The target was small ribosomal subunit protein bS20 from a Chloroflexota bacterium.

Target sequence: MPAAKSMRVQRRRAARNRSVRSFVRTRVTAARSAIDQSPSDEATAESLRAAISALDVATRKGVIHRNQSSRKKSRLTKRLNKALAS

Starting nanobody, numbered sequentially along the chain shown: QVQLVESGGGLVQSGDSLRLSCTASGRTSSIKAMGWYRQAPGKRRELVADILKDGLSFYADSVKGRFTISRDNTKDTVYLQMNSLKPEDTAVYYCNAITSSGYLQYWGKGTQVTVSS

Every structure here, and every gain, loss or tie, was computed, not measured in a laboratory.

## Design 1: G102K

The first replacement put lysine at Gly102, in the third binding loop, CDR3. Binding to the target after G102K was predicted to be unchanged, tentatively. Gly102 had used its backbone to hydrogen-bond the target's Ser33, and Lys102 kept that bond. Elsewhere, the binder's Phe58 picked up packing against Ser19 and gave up packing against Lys61. Because the bond to Ser33 came from the backbone, the new side chain probably had little to disturb. The starting nanobody remained the reference.

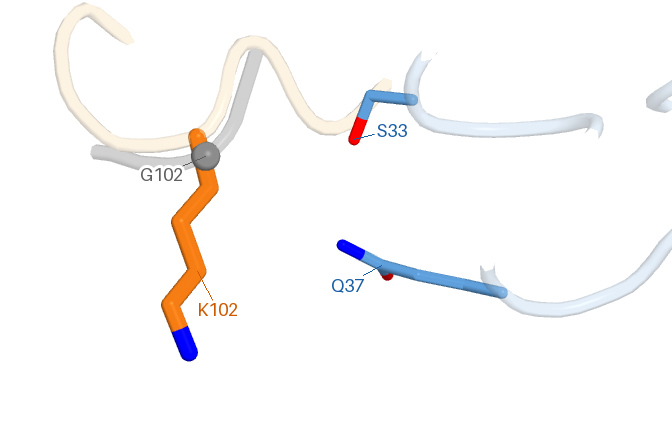
G102K in close-up, with the old side chain in gray, the new one in orange and the target's Ser33 and Gln37 in blue. Here and below, any dashes link polar atoms that lie close in one sampled model; the text goes by what most predictions agree on, which may be fewer bonds.

## Design 2: A33L

Here Ala33, in CDR1, became leucine. According to the prediction, the A33L variant bound the target far better than the reference. Ala33 had made only slight contact with the target's Thr26, whereas Leu33 packed against Phe23, Thr26 and Arg27. There were costs nearby: Asn96 lost its hydrogen bond to Arg27, Arg45 lost its packing on Glu46, and Phe58 lost its packing on Lys61. Tyr37, however, now packed on Glu46. The likely reason for the gain is size: leucine offers much more nonpolar surface than alanine. A33L became the new reference.

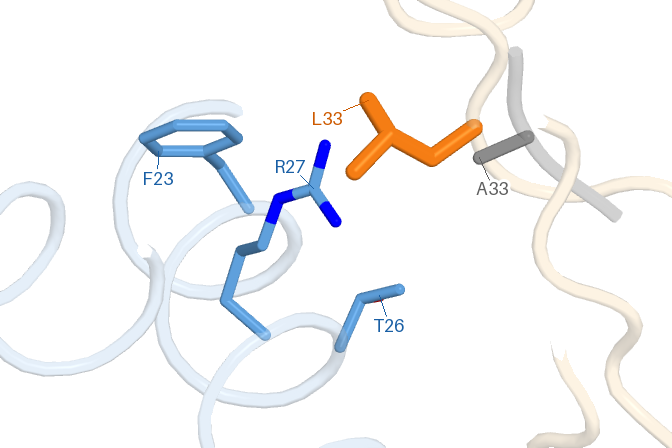
A33L in close-up, with the target's Phe23, Thr26 and Arg27.

## Design 3: L52Y/G102T

Two replacements came together: Leu52 in CDR2 became tyrosine, and Gly102 in CDR3 became threonine. Variant L52Y/G102T showed a predicted loss of affinity. Leu52 had packed on the target's Ser19 and Phe23. Tyr52 kept Phe23, moved from Ser19 to Ser22, and added hydrogen bonds to Ser22 and Thr26. Meanwhile Thr102 made only marginal contact with Ser33, without the backbone hydrogen bond glycine had supplied. The extra polar contacts evidently did not make up for whatever was lost, but the pair cannot tell us which replacement did the harm. The reference stayed at A33L.

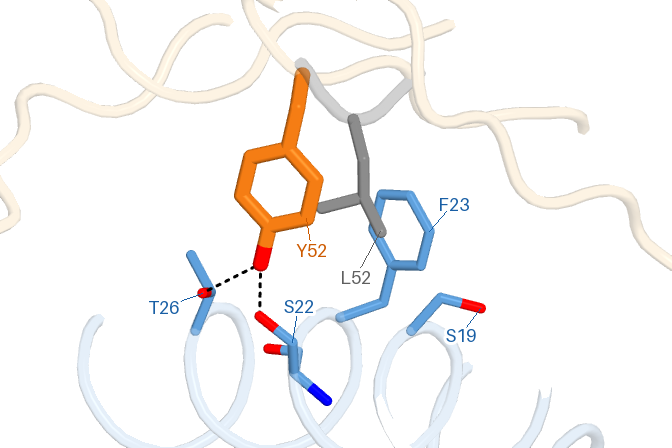
L52Y in close-up, with the target's Ser19, Ser22, Phe23 and Thr26.

## Design 4: I98Y

Ile98, in CDR3, was replaced by tyrosine. For the I98Y variant, the predicted binding affinity declined sharply. Ile98 had packed against Thr26, Arg27 and Ala30 on the target. With Tyr98 the model no longer settled on a trustworthy placement of the binder, so there are no new contacts to interpret. One plausible reading is that a larger side chain carrying a hydroxyl suited this spot poorly. The reference kept Ile98.

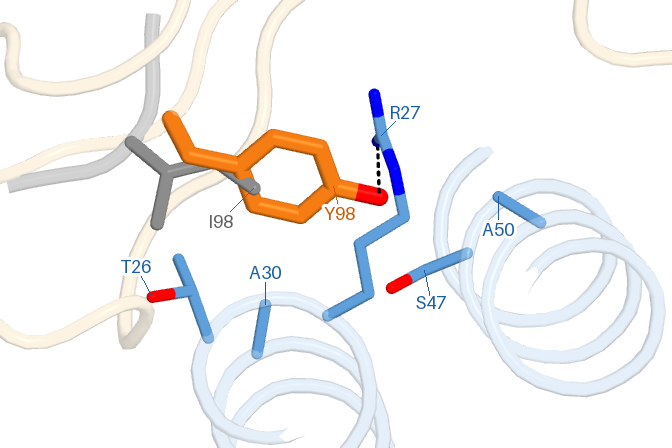
I98Y in close-up, with the target's Thr26, Arg27, Ala30, Ser47 and Ala50.

## Design 5: N96H/L104A

This design changed two CDR3 residues, Asn96 to histidine and Leu104 to alanine. Binding to the target after N96H/L104A was predicted to be improved, tentatively. Neither original residue had been doing much: Asn96 only brushed Arg27, and Leu104 only grazed Ser33 and Gln37. Their replacements made no lasting contact with the target at all. The contacts therefore do not explain the gain, and the two replacements cannot be separated. Both were carried forward, giving a reference with A33L, N96H and L104A.

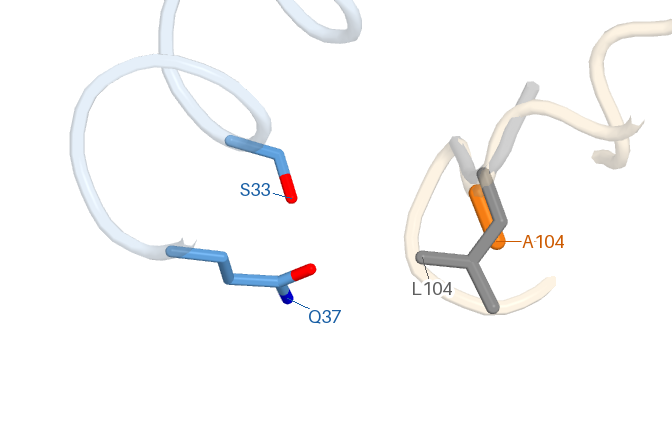
L104A in close-up, with the target's Ser33 and Gln37.

## Design 6: D50Y

Asp50, in CDR2, became tyrosine. According to the prediction, the D50Y variant bound the target far worse than the reference. Asp50 had formed a salt bridge with the target's Arg27, its negative charge facing a positive one. Tyrosine carries no such charge, which probably explains much of the damage. The model also lost confidence in where the binder sat, so nothing reliable can be said about what Tyr50 touched. Asp50 stayed in the reference.

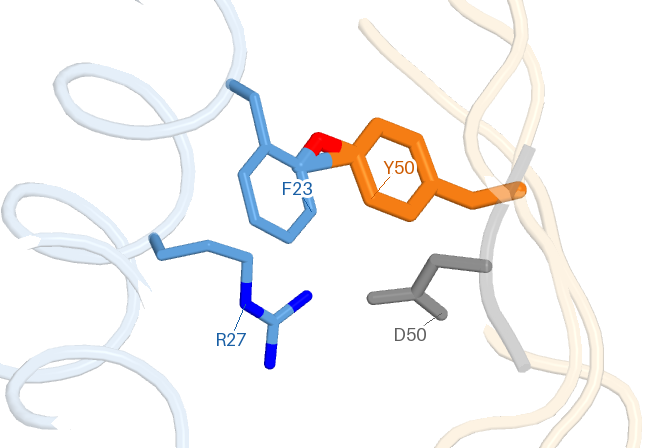
D50Y in close-up, with the target's Phe23 and Arg27.

## Design 7: D50T/I98D

Asp50 became threonine while Ile98 became aspartate. Variant D50T/I98D showed a large predicted loss of affinity. In the reference, Asp50 held its salt bridge with Arg27, and Ile98 packed on Thr26 and Ala30. The design removed a negative charge from the first position and placed one at the second, where a nonpolar side chain had been. Either step could plausibly hurt, and the pair does not apportion the blame. No dependable bound arrangement emerged, and the reference was unchanged.

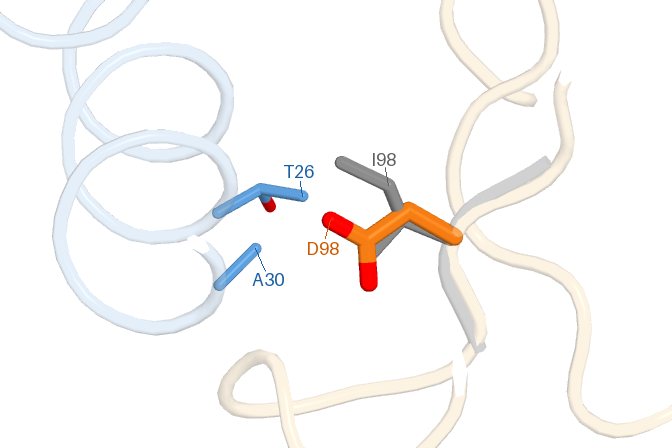
I98D in close-up, laid onto the earlier design's pose, with the target's Thr26 and Ala30.

## Design 8: L56D/Q105A

Next, Leu56 in CDR2 became aspartate and Gln105 in CDR3 became alanine. For the L56D/Q105A variant, the predicted binding affinity dropped heavily. Leu56 had packed on Ser19 and Val20. Gln105 had packed on Ala30 and hydrogen-bonded Ser47. Aspartate would put a charge beside Val20, and alanine has no side-chain group to hydrogen-bond Ser47, so both changes are suspects. The model offered no convincing placement for the variant, and the reference held.

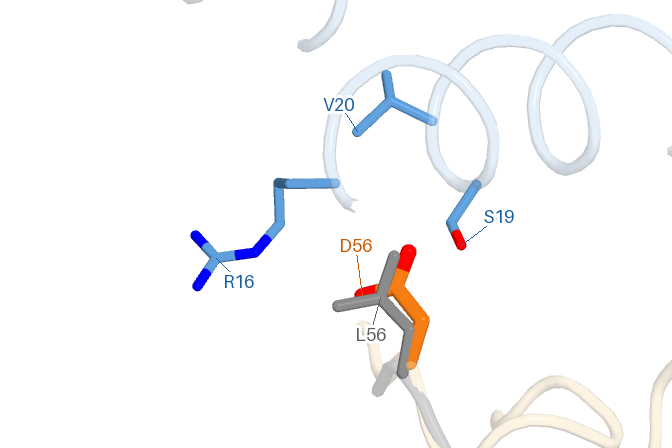
L56D in close-up, laid onto the earlier design's pose, with the target's Arg16, Ser19 and Val20.

## Design 9: Y103H

Tyr103, in CDR3, was replaced by histidine. Binding to the target after Y103H was predicted to be reduced, tentatively. Tyr103 had packed on Thr26, Thr29 and Ala30. His103 gave up that packing for a hydrogen bond to Ser33. Two more hydrogen bonds appeared nearby, from Lys32 to Ser22 and between the backbones of Gly102 and the target's Ala30. A longer list of hydrogen bonds did not mean better predicted binding, and the contacts leave the reason open. The reference kept Tyr103.

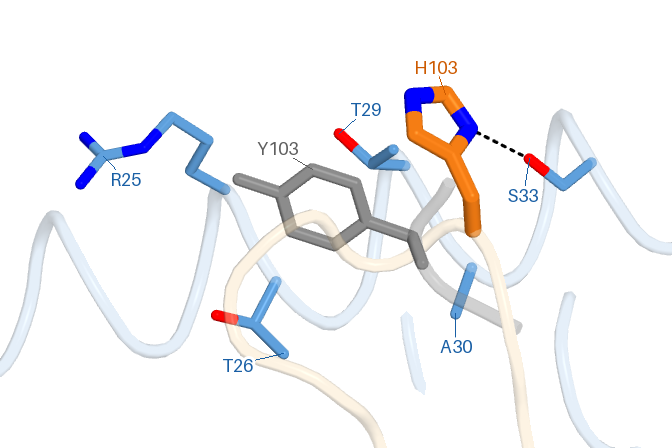
Y103H in close-up, with the target's Arg25, Thr26, Thr29, Ala30 and Ser33.

## Design 10: L33I/Y103L

Leu33 became isoleucine and Tyr103 became leucine. According to the prediction, the L33I/Y103L variant bound the target no differently from the reference. Ile33 still packed on Phe23 and Thr26 but not on Arg27. Leu103 lost tyrosine's packing and only skimmed Thr29, Ser33 and Gln37. Lys32 gained packing and a hydrogen bond at Ser22, while Leu52 lost its packing on Ser19 and Gln105 its hydrogen bond to Ser47. Leucine and isoleucine are similar in size and both nonpolar, which may have helped keep the outcome level. The reference did not change.

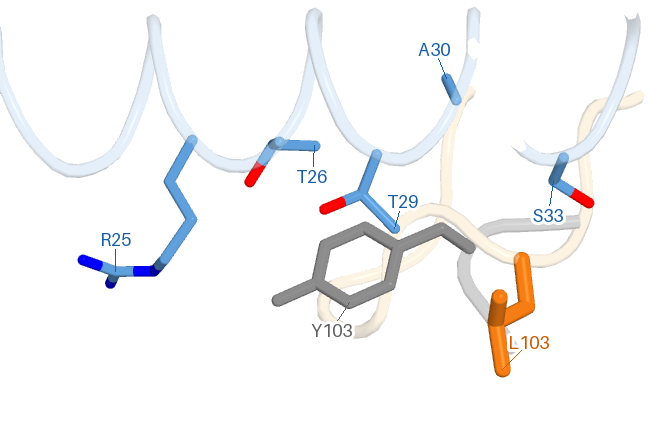
Y103L in close-up, with the target's Arg25, Thr26, Thr29, Ala30 and Ser33.

## Design 11: L56N

Leu56 was tested alone, as asparagine. Variant L56N showed a predicted loss of affinity. Asn56 still packed on Ser19 but no longer on Val20, and neighboring Asp54 lost its hydrogen bond to Ser19. A polar side chain is probably a weaker partner for the nonpolar Val20 than leucine was. Leu56 remained in the reference.

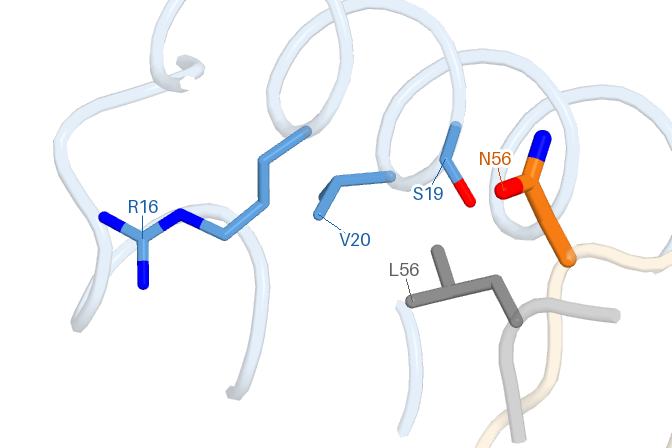
L56N in close-up, with the target's Arg16, Ser19 and Val20.

## Design 12: Y103E

Tyr103 now became glutamate. For the Y103E variant, the predicted binding affinity declined. The packing on Thr26, Thr29 and Ala30 was replaced by faint contact with Thr29, Ser33 and Gln37. Lys32 again gained a hydrogen bond to Ser22, and again this did not bring an advantage. The lost packing is an obvious suspect, but Leu103 had lost it too, in a pair that held level, so the cause stays uncertain. The reference stood.

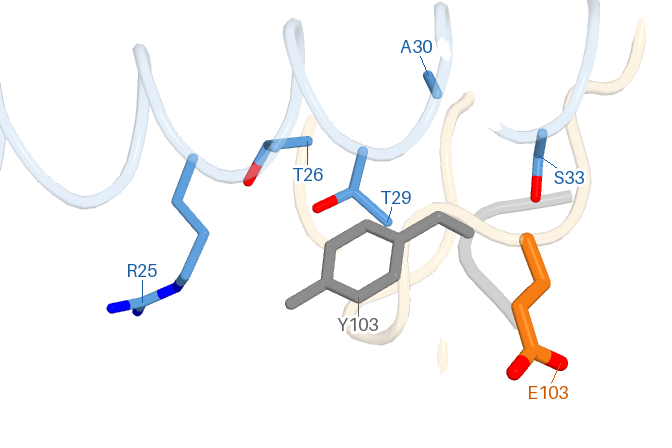
Y103E in close-up, with the target's Arg25, Thr26, Thr29, Ala30 and Ser33.

## Design 13: K32V/D54F

Lys32 in CDR1 became valine, and Asp54 in CDR2 became phenylalanine. Binding to the target after K32V/D54F was predicted to be greatly reduced. Lys32 had packed on Thr26, and Asp54 had hydrogen-bonded Ser19. Phenylalanine's side chain cannot form an ordinary hydrogen bond of that kind, which may have contributed, though the two replacements were never separated. The model could not place this variant with confidence, and the reference stayed put.

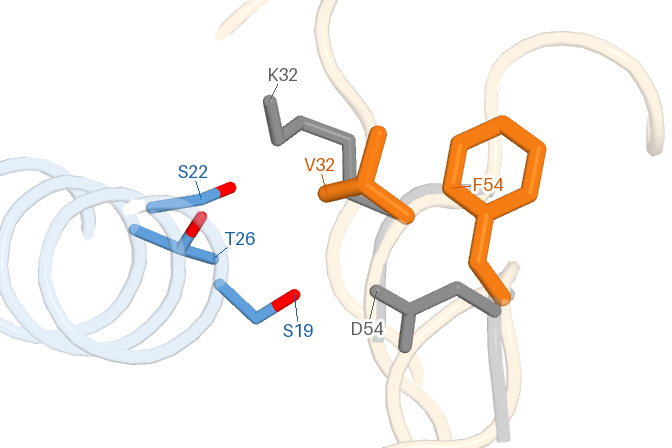
K32V and D54F in close-up, laid onto the earlier design's pose, with the target's Ser19, Ser22 and Thr26.

## Design 14: Y103I

Tyr103 became isoleucine. According to the prediction, the Y103I variant bound the target worse than the reference. The tyrosine's packing disappeared, and the backbone of Ile103 hydrogen-bonded Ser33 instead. Lys32 gained its bond to Ser22, while Gln105 lost its bond to Ser47. These exchanges do not point to one clear cause. The reference was retained.

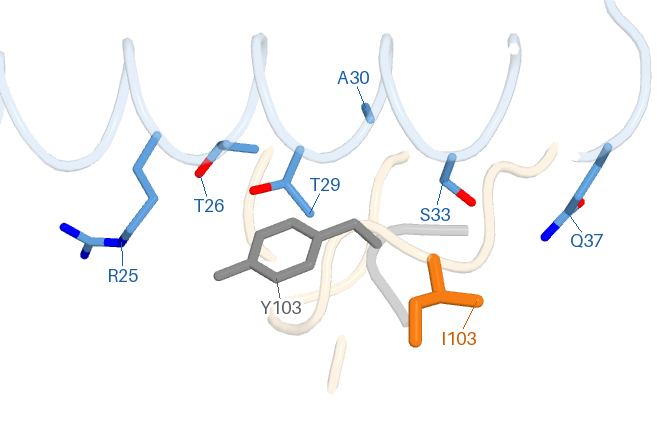
Y103I in close-up, with the target's Arg25, Thr26, Thr29, Ala30, Ser33 and Gln37.

## Design 15: I98S

Ile98 became serine, with nothing else altered. Variant I98S showed a large predicted loss of affinity. Ile98 had been packing on Thr26 and Ala30. Serine is smaller and polar, so it probably could not supply the same nonpolar contact. Once more, the model found no placement worth trusting. Ile98 stayed in the reference.

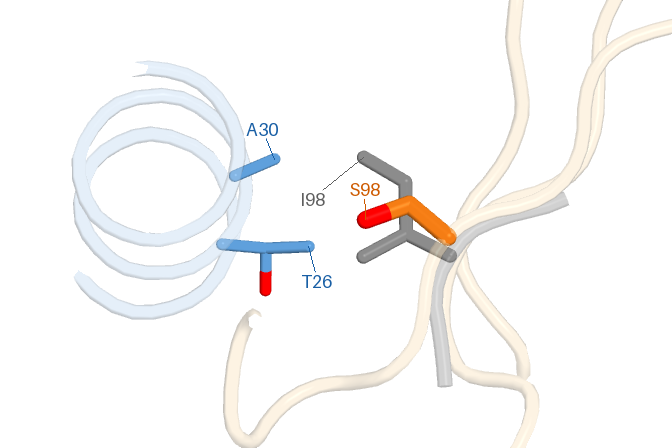
I98S in close-up, with the target's Thr26 and Ala30.

## Design 16: L33F/D50E

Leu33 became phenylalanine and Asp50 became glutamate. For the L33F/D50E variant, the predicted binding affinity fell steeply. Leu33 had packed on Phe23, Thr26 and Arg27, and Asp50 had held its salt bridge with Arg27. Glutamate keeps the negative charge but is longer, and phenylalanine is bulkier than leucine, so a problem of fit is plausible at either position. With no reliable pose, the pair cannot say which mattered. The reference was unchanged.

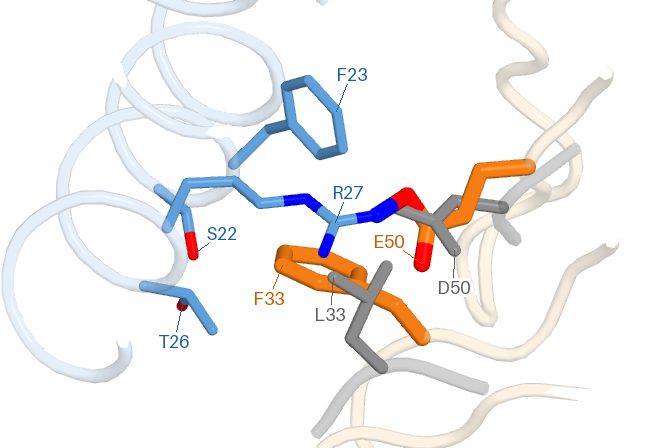
L33F and D50E in close-up, with the target's Ser22, Phe23, Thr26 and Arg27.

## Design 17: Y103N

Tyr103 became asparagine. Binding to the target after Y103N was predicted to be reduced, tentatively. Asparagine lost the packing on Thr26, Thr29 and Ala30, and its backbone hydrogen-bonded Ser33. Lys32 gained a hydrogen bond to Ser22. As with isoleucine, these new bonds did not coincide with a gain, and the contacts alone do not say why. The reference kept its tyrosine.

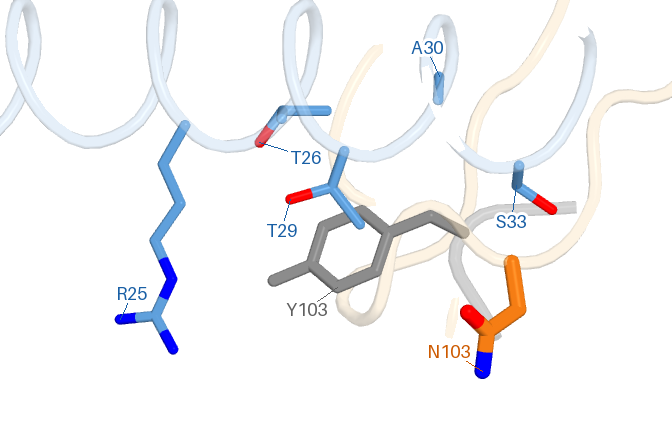
Y103N in close-up, with the target's Arg25, Thr26, Thr29, Ala30 and Ser33.

## Design 18: L56F/Y103R

Leu56 became phenylalanine and Tyr103 became arginine. According to the prediction, the L56F/Y103R variant bound the target about as well as the reference. Phe56 kept the packing on Ser19 and Val20 and added Phe23. Arg103 lost tyrosine's packing, but its backbone hydrogen-bonded Ser33 and Gln37, and Lys32 bonded to Ser22. Phenylalanine, being nonpolar, may have suited position 56, though a benefit there could have masked a cost at 103. The reference did not move.

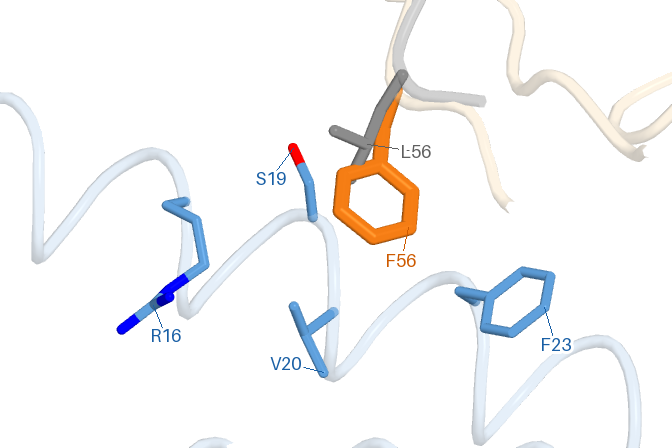
L56F in close-up, with the target's Arg16, Ser19, Val20 and Phe23.

## Design 19: F58H/Y103G

Phe58 in CDR2 became histidine, and Tyr103 became glycine. Variant F58H/Y103G showed a predicted gain in affinity. His58, still aromatic, kept the packing on Phe23. Gly103 merely grazed Thr29 and Ala30, and Leu52 lost its packing on Ser19. The contacts thinned out, so they do not explain the improvement, and neither replacement can claim it alone. Both were carried forward.

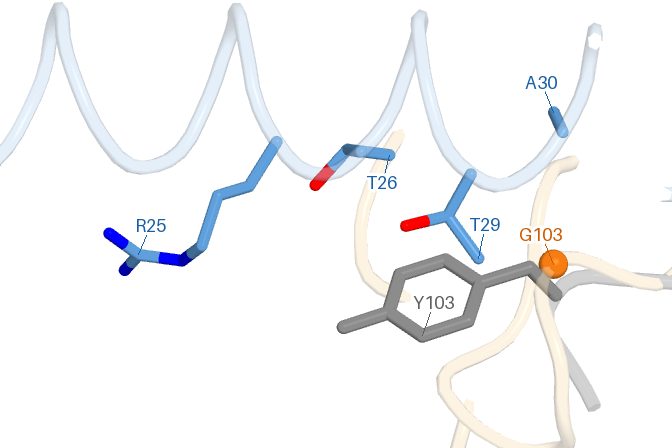
Y103G in close-up, with the target's Arg25, Thr26, Thr29 and Ala30.

That made this last design the overall best, predicted to bind far better than the starting nanobody. It carries A33L, F58H, N96H, Y103G and L104A: QVQLVESGGGLVQSGDSLRLSCTASGRTSSIKLMGWYRQAPGKRRELVADILKDGLSHYADSVKGRFTISRDNTKDTVYLQMNSLKPEDTAVYYCHAITSSGGAQYWGKGTQVTVSS

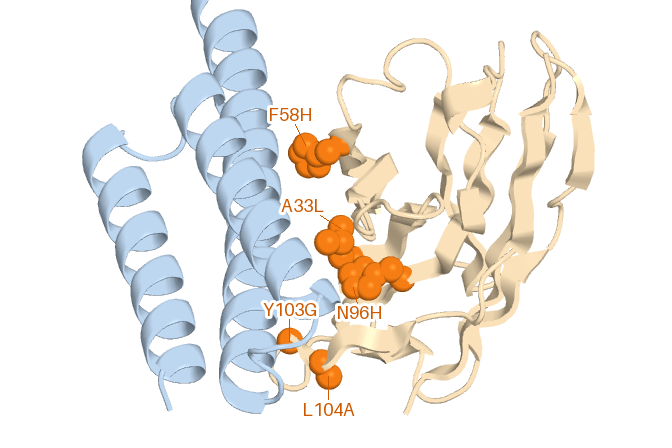
The whole final complex, with the target in pale blue, the binder in pale orange and the side chains that differ from the start as orange spheres.

## What this target wants from a binder

The predictions favor a nonpolar core pressed against the target's helices. At position 33, leucine packs on Phe23, Thr26 and Arg27, and its gain over alanine was large and isolated. Isoleucine held level in a pair; phenylalanine appeared only in a pair that failed. At position 98, isoleucine is the choice to keep: tyrosine and serine each failed badly alone, and aspartate failed in a pair.

Position 50 calls for aspartate, facing Arg27. Tyrosine alone was heavily penalized, and threonine and glutamate sat in failing pairs, so negative charge by itself may not be enough. Position 56 favors a nonpolar side chain against Ser19 and Val20: asparagine was worse, aspartate belonged to a failing pair, and phenylalanine to a level one.

Some advice must stay looser. Asp54, bonded to Ser19, and Gln105, bonded to Ser47 and packed on Ala30, look worth keeping, but each was changed only alongside another residue. Histidine at 58 keeps the contact with Phe23. At position 103, histidine, glutamate, isoleucine and asparagine were each worse than tyrosine, yet glycine was part of a winning pair, so lost packing there is not a dependable warning.

The predictions caution most against putting polar or charged groups in place of Ile98 or Leu56, against giving up Asp50, and against judging a design by its number of hydrogen bonds.